This site on bacterial excinuclease ABC subunit C (UvrC) poses a mixed chemical problem. Its helices expose aromatic and aliphatic side chains, bordered by lysines and glutamates, so a binder has to cover a greasy patch while accommodating charges of both signs. Every structure and outcome here is a model's prediction, and none comes from experiment.

Target sequence: MFYTYIIYSESTDSYYTGYTSVGVESRVAKHNKGGNRSTKSGIPWQVVYCKSLRSKTEAIKWENFIKDQKSRQFIEKLINSEENECDIAQQ

Starting nanobody: DVQLVESGGGVVQPGGSLRLSCVASGYTGTFYLMGWYRQAPGKEREKVAHILVSGDTSYADSAKGRFTISRDESKNTVYLQMNSLRPEDTAAYYCRADAVDYPDGYWGQGTLVTVSS

Co-folded model of the target and the binder:
Amino acid sequence: MFYTYIIYSESTDSYYTGYTSVGVESRVAKHNKGGNRSTKSGIPWQVVYCKSLRSKTEAIKWENFIKDQKSRQFIEKLINSEENECDIAQQ
Amino acid sequence: DVQLVESGGGVVQPGGSLRLSCVASGYTGTFYLMGWYRQAPGKEREKVAHILVSGDTSYADSAKGRFTISRDESKNTVYLQMNSLRPEDTAAYYCRADAVDYPDGYWGQGTLVTVSS
């Protein structure tokens, strides 16, 4: 299963978009251990968006589309959308 | 102004097929998501199918295996092929489109699908 995800840092008030072919929880644990240079300054991160895609190619396409918009407003729209598989109430 | 116009609804016998179309106009960008919802009398509006700008599709459980959503990438047009129709598929079918720049989605006026013998 392939996923596009967005994580949030309360300390920097910033978002990071990525994709993973493994579980989103496992991938975010790597971010929180400092395993990604781009996200080190924002530790700790929490998952705020995830969407399962049919293939690696579709997950990367969706990730790139989100990144290309360069829009916090769009990210927040996705977080609140019906397509978000990450139920904030369960977190 | 953005306008979504549905067509292709009608009356069909159980087991029949219909193809819905929705044409979006009045928007110069690309909708990142287009899709179909439906509402039967006395019921809540429910998702039927969505298609992302990437081409990825998502279906409600009631639609899987019977309905196919598709999109014309050169036009702002989305289709819903509905096969093996059942009486419980009777509803008004609404087109929805979402754009990056707008906080709310756009809705069509709806097209009626009636499945009865």
């Amino acid at each position: 299963m392939f996923y596009t995800y967005i994580i949030y840092s309360e300390s920097t008030d910033s978002y990071y978009t990525g994709y993973t072919s493994v579980g989103v929880e496992s991938r975010v644990a790597k971010h929180n251990k400092g395993g990604n240079r781009s996200t080190k300054s924002g530790i700790p991160w929490q998952v705020v968006y995830c969407k399962s895609l049919r293939s690696k190619t579709e997950a990367i396409k969706w990730e790139n589309f989100i990144k290309d918009q360069k829009s916090r407003q769009f990210i927040e729209k996705l977080i609140n959308s019906e397509e978000n598989e990450c139920d904030i109430a369960q977190q | 102004d953005v306008q979504l116009v549905e067509s292709g609804g009608g009356v069909v016998q159980p087991g029949g097929s219909l193809r819905l179309s929705c044409v979006a106009s009045g928007y110069t960008g690309t909708f990142y998501l287009m899709g179909w919802y439906r509402q039967a009398p006395g019921k809540e509006r429910e998702k039927v199918a969505h298609i992302l700008v990437s081409g990825d599709t998502s279906y409600a459980d009631s639609a899987k295996g019977r309905f196919t959503i598709s999109r014309d990438e050169s036009k702002n047009t989305v289709y819903l092929q509905m096969n093996s129709l059942r009486p419980e598929d009777t509803a008004a079918y609404y087109c929805r489109a979402d754009a990056v720049d707008y906080p709310d989605g756009y809705w069509g006026q709806g097209t009626l699908v009636t499945v009865s013998s």

Numbering runs sequentially along each chain, without an antibody numbering scheme. At the start, the nanobody's Tyr32 in CDR1 lies against target Trp62, Phe65, Phe74, Lys77 and Leu78. CDR2 reaches toward target Lys51 and Glu58, CDR3 toward target Phe74 and Lys77, and the framework meets target Glu82 and Glu83. Each variant is compared with the template, the best design so far. All substitutions are in the nanobody.

## Variant 1

Ser54Arg with Ser58Arg, both in CDR2, comes out far behind in the prediction. Ser54 hydrogen-bonds to target Glu58 and rests against target Lys61, while Ser58 only grazes the target. The variant cannot be placed reliably. A long cation beside that lysine may be hard to accommodate, even with a glutamate nearby.

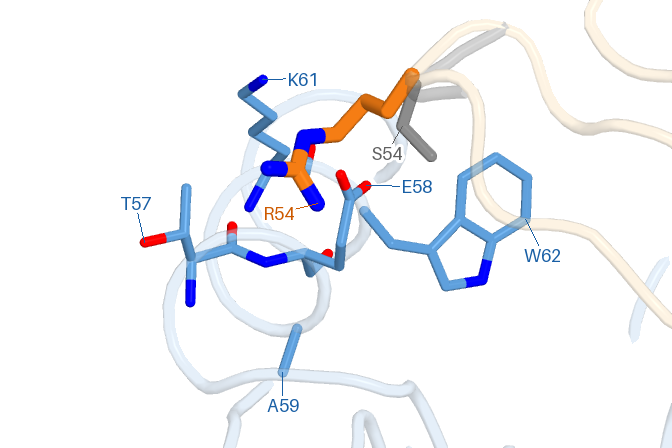
Ser54Arg laid onto the earlier design's pose near target Glu58 and Lys61, with the old side chain gray, the new one orange and target residues blue. Dashes in these pictures mark polar contacts in a single prediction; the text follows the consensus of the predictions, so the two can differ.

## Variant 2

Ser58Gly in CDR2 with Pro103Gln in CDR3 is level with the template by the score. Position 58 gives up a marginal contact with target Glu83, and Gln103 brushes target Lys77 just as proline does. Both positions seem peripheral, and the template stays.

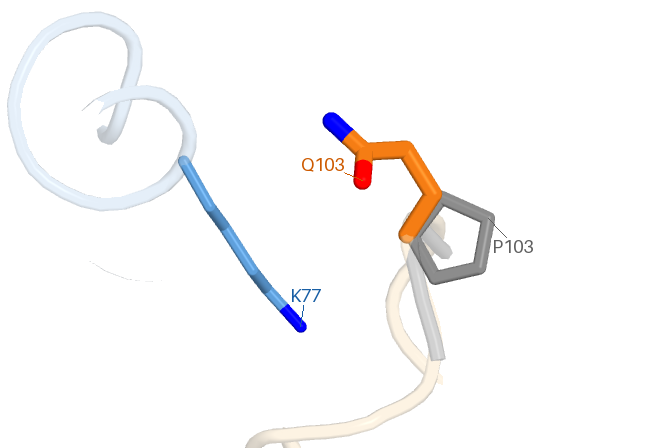
Pro103Gln beside target Lys77.

## Variant 3

His50Arg in CDR2 with Tyr102Ser in CDR3 comes out ahead and becomes the template. Histidine's hydrogen bond to target Glu83 gives way to a salt bridge, although the arginine also sits near the positive charge of target Lys51. Ser102 keeps the backbone hydrogen bond to target Lys77, which needs no aromatic ring. The new ion pair is the likelier source of the gain, but its effect is not isolated.

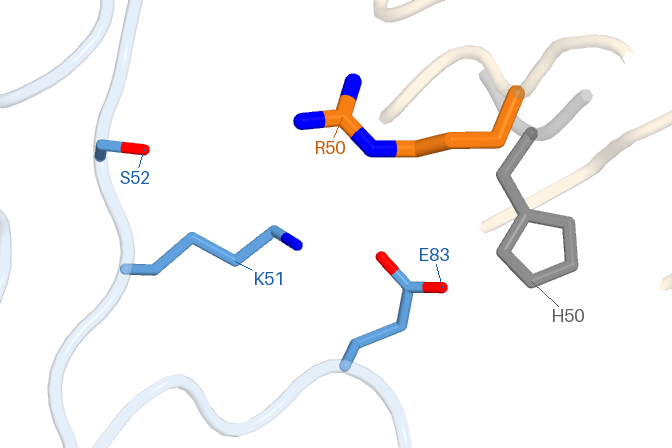
His50Arg with target Lys51 and Glu83.

## Variant 4

Val100Leu with Asp101Gly, both in CDR3, is far inferior by the score. Val100 nestles against target Phe65, Gln69 and Phe74, whereas Asp101 has no lasting contact. With no trustworthy pose to inspect, I can only suggest that leucine fits differently or that glycine loosens the loop.

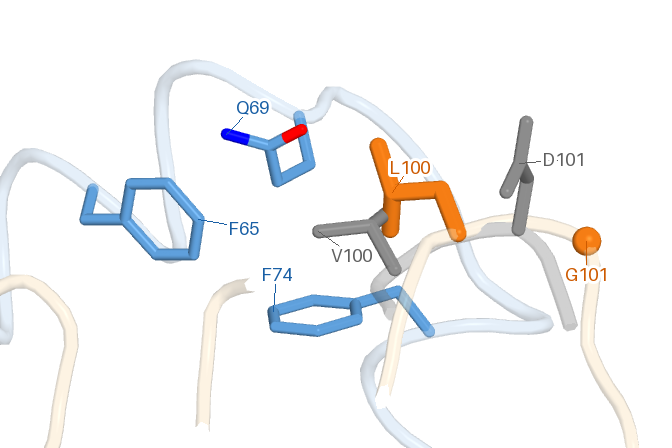
Val100Leu and Asp101Gly by target Phe65, Gln69 and Phe74.

## Variant 5

Arg50His with Asp56His, both in CDR2, falls behind in the prediction. His50 loses the salt bridge to target Glu83. His56 replaces an awkward approach to target Glu58 with a hydrogen bond, but surrenders aspartate's salt bridge to target Arg54. Losing these ion pairs plausibly outweighs a new one between nanobody Asp98 and target Lys77.

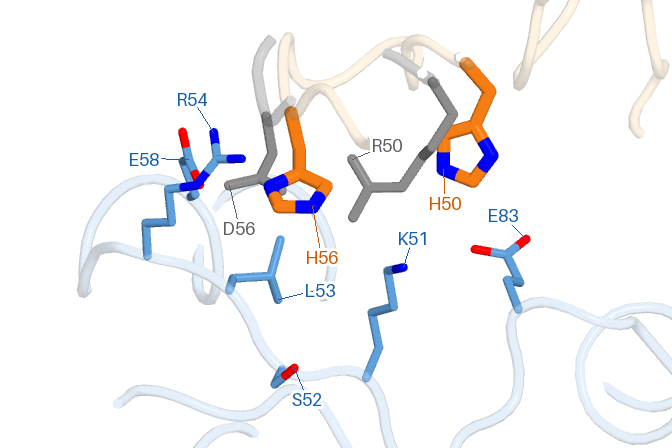
Asp56His and Arg50His with target Arg54, Glu58 and Glu83.

## Variant 6

With Val53Ile and Ser54Arg in CDR2, the design comes out far behind. Val53 touches target Trp62 and Phe65, and Ser54 bonds to target Glu58, but the variant has no dependable placement. Arginine at nanobody position 54 recurs from variant 1, making it the stronger suspect, though isoleucine is not cleared.

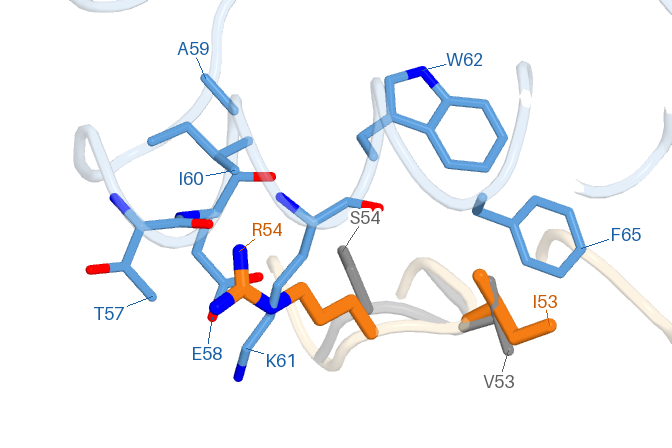
Ser54Arg and Val53Ile laid onto the earlier design's pose, near target Glu58, Lys61, Trp62 and Phe65.

## Variant 7

Tyr32Phe in CDR1 with Asp56Ile in CDR2 scores as far inferior, and no convincing complex emerges. Phenylalanine keeps the ring that covers the target's aromatic patch, losing only a hydroxyl. Isoleucine removes the salt bridge to target Arg54. The latter is the harsher chemical change, but either could be responsible.

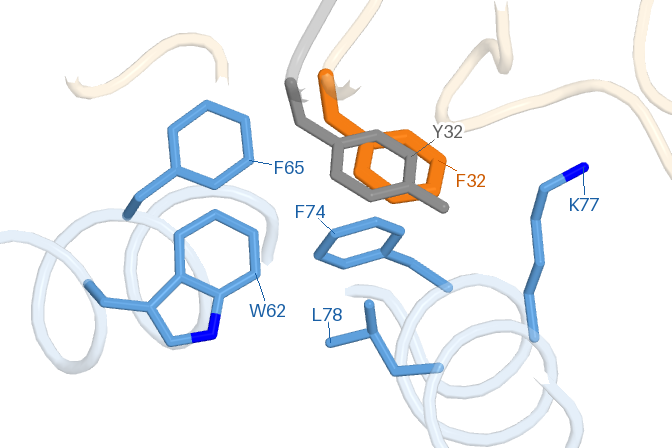
Tyr32Phe among target Trp62, Phe65, Phe74, Lys77 and Leu78.

## Variant 8

Arg50Lys in CDR2 with Ala99His in CDR3 leaves the prediction essentially unchanged, so the template stays. Lysine preserves the salt bridge to target Glu83, and His99 retains the backbone bond to target Lys77. Framework links to target Glu82 and Glu83 go, while packing on target Trp62 and Phe65 grows. Either cation appears serviceable at position 50.

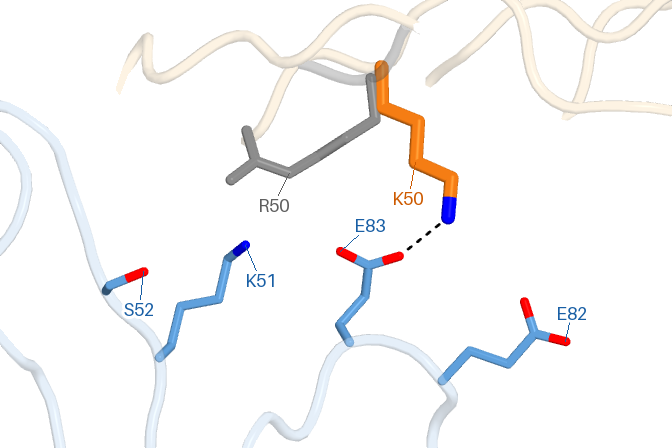
Arg50Lys with target Lys51, Glu82 and Glu83.

## Variant 9

Leu52Ile with Gly55Phe, both in CDR2, is superior by the score, and both are carried forward. Ile52 adds target Lys51 to leucine's contact with target Trp62. Where glycine offers only a backbone bond to target Arg54, phenylalanine spreads across target Leu53, Glu58, Lys61 and Trp62. Charged side chains have nonpolar stems, and covering these with a ring probably helps. Nanobody Asp56 now forms a salt bridge with target Lys51, and Thr30 reaches target Phe65.

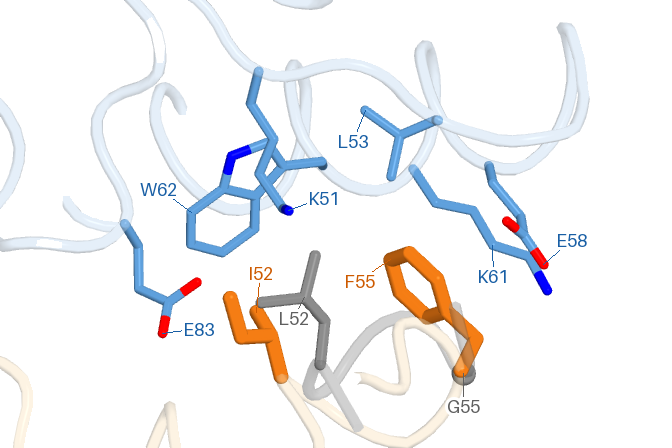
Gly55Phe and Leu52Ile against target Lys51, Leu53, Glu58, Lys61 and Trp62.

## Variant 10

The prediction puts Arg50Leu with Asp56Asn behind the template. Leu50 still touches target Glu83 but cannot pair with its charge, and Asn56 reduces the salt bridge with target Lys51 to a hydrogen bond. Neutralizing both positions removes the like-charge approaches too, yet the attractions seem to be worth more.

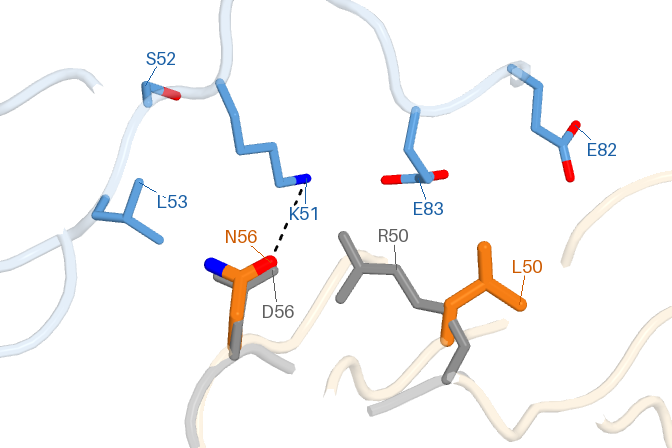
Asp56Asn and Arg50Leu with target Lys51 and Glu83.

## Variant 11

Ile52Met with Val100Gln comes out far behind. The template's branched side chains sit on target Lys51 and Trp62, and on target Phe65, Gln69 and Phe74, respectively. Both replacements are more flexible, and glutamine is polar, which might explain why the model finds no reliable binding mode.

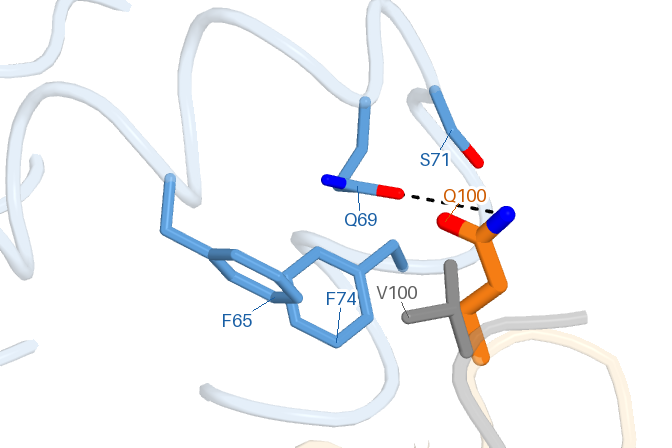
Val100Gln near target Phe65, Gln69 and Phe74.

## Variant 12

Val53Leu in CDR2 with Ser102Gly in CDR3 moves ahead in the prediction, giving a new template. The nanobody's Leu53 meets the same target rings as valine, Trp62 and Phe65, perhaps more snugly. Gly102 loses its backbone bond to target Lys77, but Val100 gains one, and Asp56 no longer crowds the charge of target Glu58. The contacts do not single out a cause.

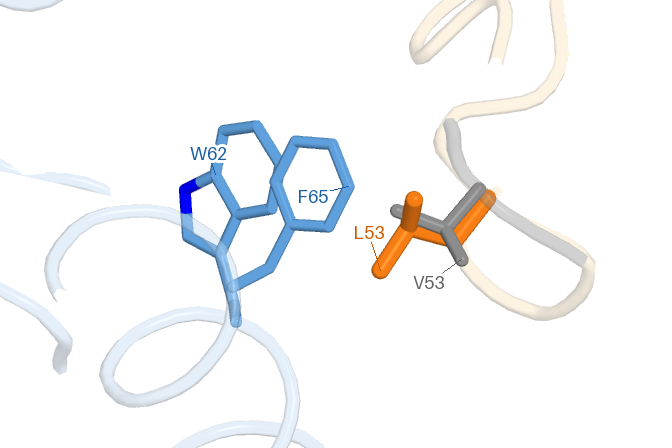
Val53Leu against target Trp62 and Phe65.

## Variant 13

By the score, Arg50Tyr with Asp56Pro is inferior. Tyrosine leans on target Glu83 without a salt bridge, and proline abandons target Lys51 and Leu53. Framework Lys47 also loses its pairing with target Glu83. As in variant 10, uncharged replacements seem to serve this charged edge poorly.

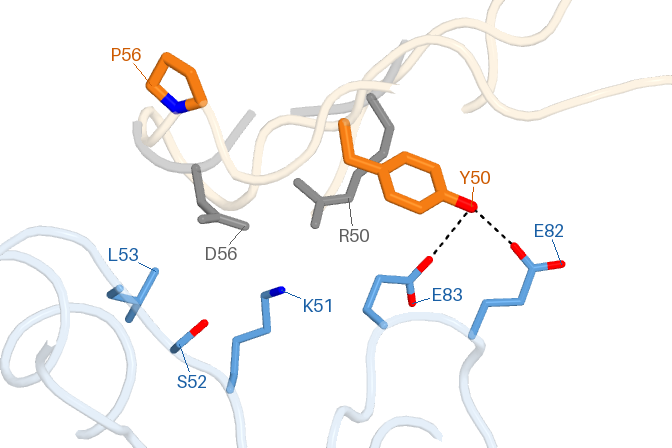
Arg50Tyr and Asp56Pro near target Lys51, Leu53 and Glu83.

## Variant 14

Arg50Lys paired with Ile52Tyr comes out behind. Lys50 keeps the salt bridge to target Glu83. Tyr52 retains isoleucine's partners and extends to that same glutamate, while framework Lys47 loses its bridge there. Since lysine is tolerated in variant 8, the bulky tyrosine is the likelier cause, although the template has since changed.

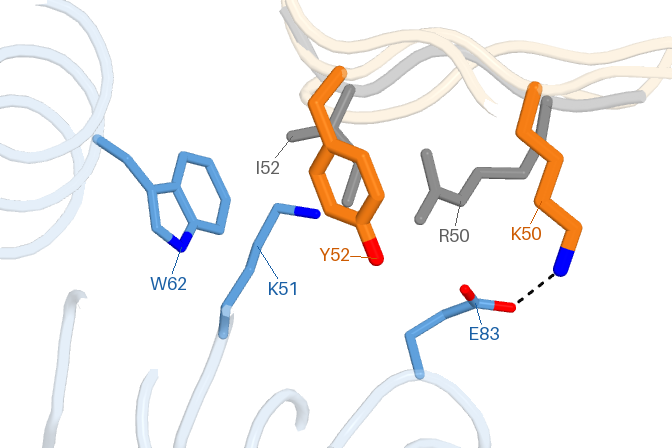
Ile52Tyr and Arg50Lys with target Lys51, Trp62 and Glu83.

## Variant 15

Arg50Trp with Val100Tyr proves inferior by the score. Tryptophan covers target Glu82 and Glu83 but forfeits the salt bridge. Tyr100 keeps target Gln69 and Phe74 and reaches Ser71, losing valine's contact with target Phe65 and its backbone bond to target Lys77. The extra surface apparently does not repay these losses.

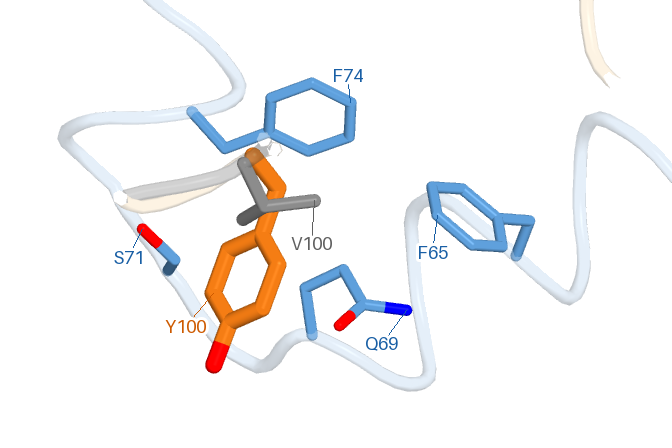
Val100Tyr with target Phe65, Gln69, Ser71 and Phe74.

## Variant 16

Leu53Trp with Val100Phe lands far behind in the prediction, without a credible pose. Both replace aliphatic side chains that touch target Phe65. Two large rings may crowd that spot, though tyrosine at position 100 still permits a complex, so bulk there is not a sufficient explanation.

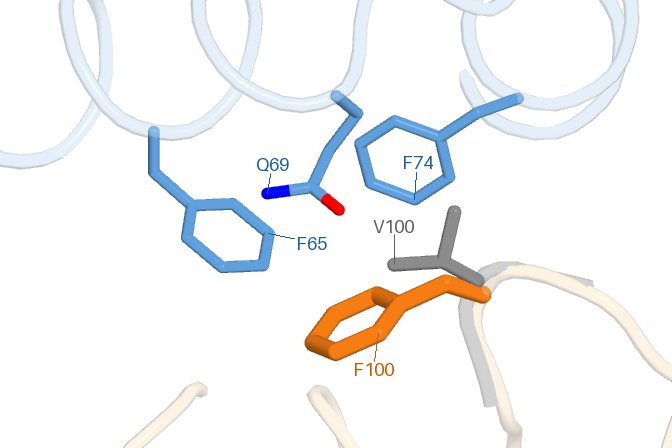
Val100Phe near target Phe65, Gln69 and Phe74.

## Variant 17

Tyr32Lys with Asp101Phe is far inferior by the score. Of tyrosine's broad footprint, lysine keeps only target Phe74, letting go of target Trp62, Phe65, Lys77 and Leu78. Phe101 picks up target Ser71, where aspartate makes no stable contact. Trading a ring for a charge in the hydrophobic center probably accounts for much of the drop.

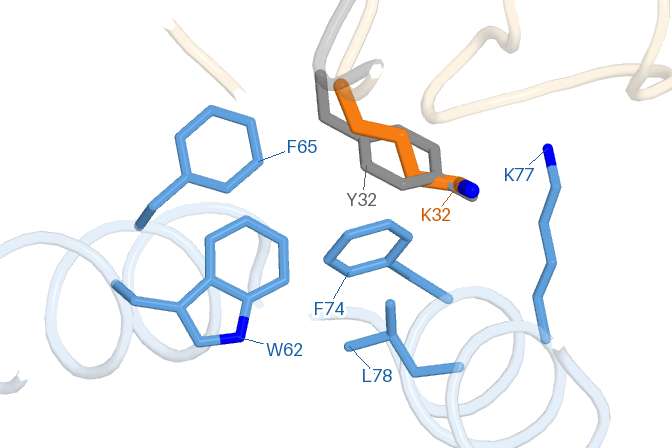
Tyr32Lys among target Trp62, Phe65, Phe74, Lys77 and Leu78.

## Variant 18

Thr30Ile in CDR1 with Phe55Gly in CDR2 comes out far behind. Ile30 loses threonine's contact with target Phe65. Glycine leaves target Lys61 and scarcely meets target Glu58, while nanobody Leu53 slips off target Trp62 and Asp56 loses its salt bridge to target Lys51. With variant 9, this suggests that Phe55 helps seat the whole loop, though Thr30Ile may contribute.

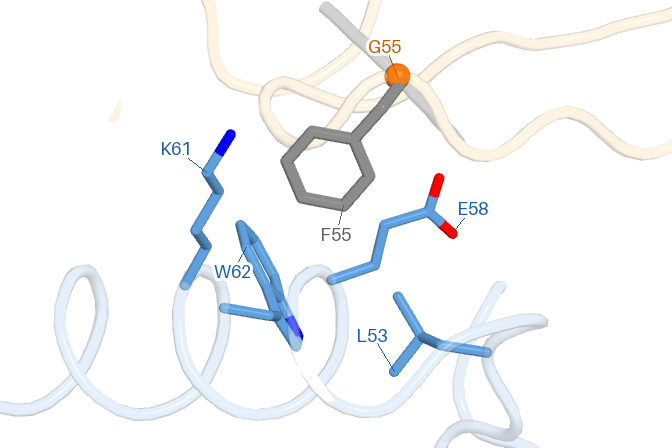
Phe55Gly beside target Glu58, Lys61 and Trp62.

## What the target wants

The best design is variant 12, which carries His50Arg, Leu52Ile, Val53Leu, Gly55Phe and Tyr102Gly. It comes out far ahead of the start, with a confidently predicted interface.

Final nanobody: DVQLVESGGGVVQPGGSLRLSCVASGYTGTFYLMGWYRQAPGKEREKVARIILSFDTSYADSAKGRFTISRDESKNTVYLQMNSLRPEDTAAYYCRADAVDGPDGYWGQGTLVTVSS

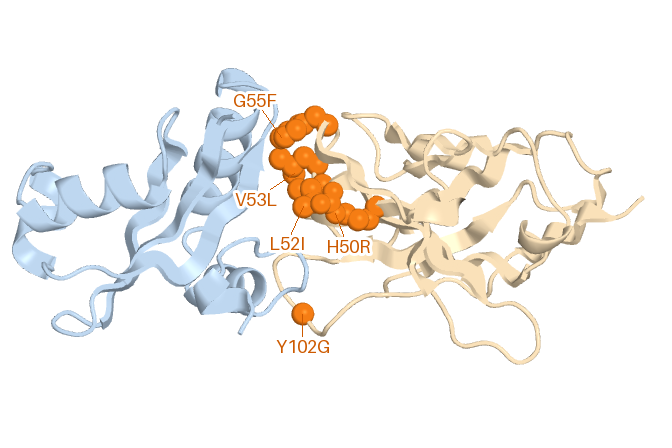
The final complex, with the target pale blue, the nanobody pale orange and side chains that differ from the start as orange spheres.

Because substitutions come in pairs, individual preferences remain inferences. The predictions favor a hydrophobic center, with nanobody Tyr32 spanning the patch around target Trp62, Phe65 and Phe74, flanked by aliphatic Ile52, Leu53 and Val100. They also favor an aromatic ring at position 55, over target Glu58 and Lys61.

At the rim, they favor complementary charges: arginine or perhaps lysine at position 50 for target Glu83, and aspartate at 56 for target Lys51. Framework Lys47 pairs with target Glu82 and Glu83, and the CDR3 backbone holds target Lys77. Nanobody positions 58, 99, 102 and 103 appear more forgiving.

The predictions argue against neutralizing nanobody positions 50 and 56, placing arginine at 54, replacing Tyr32 or Val100, stripping the ring from 55, or putting large aromatics at 52 and 53.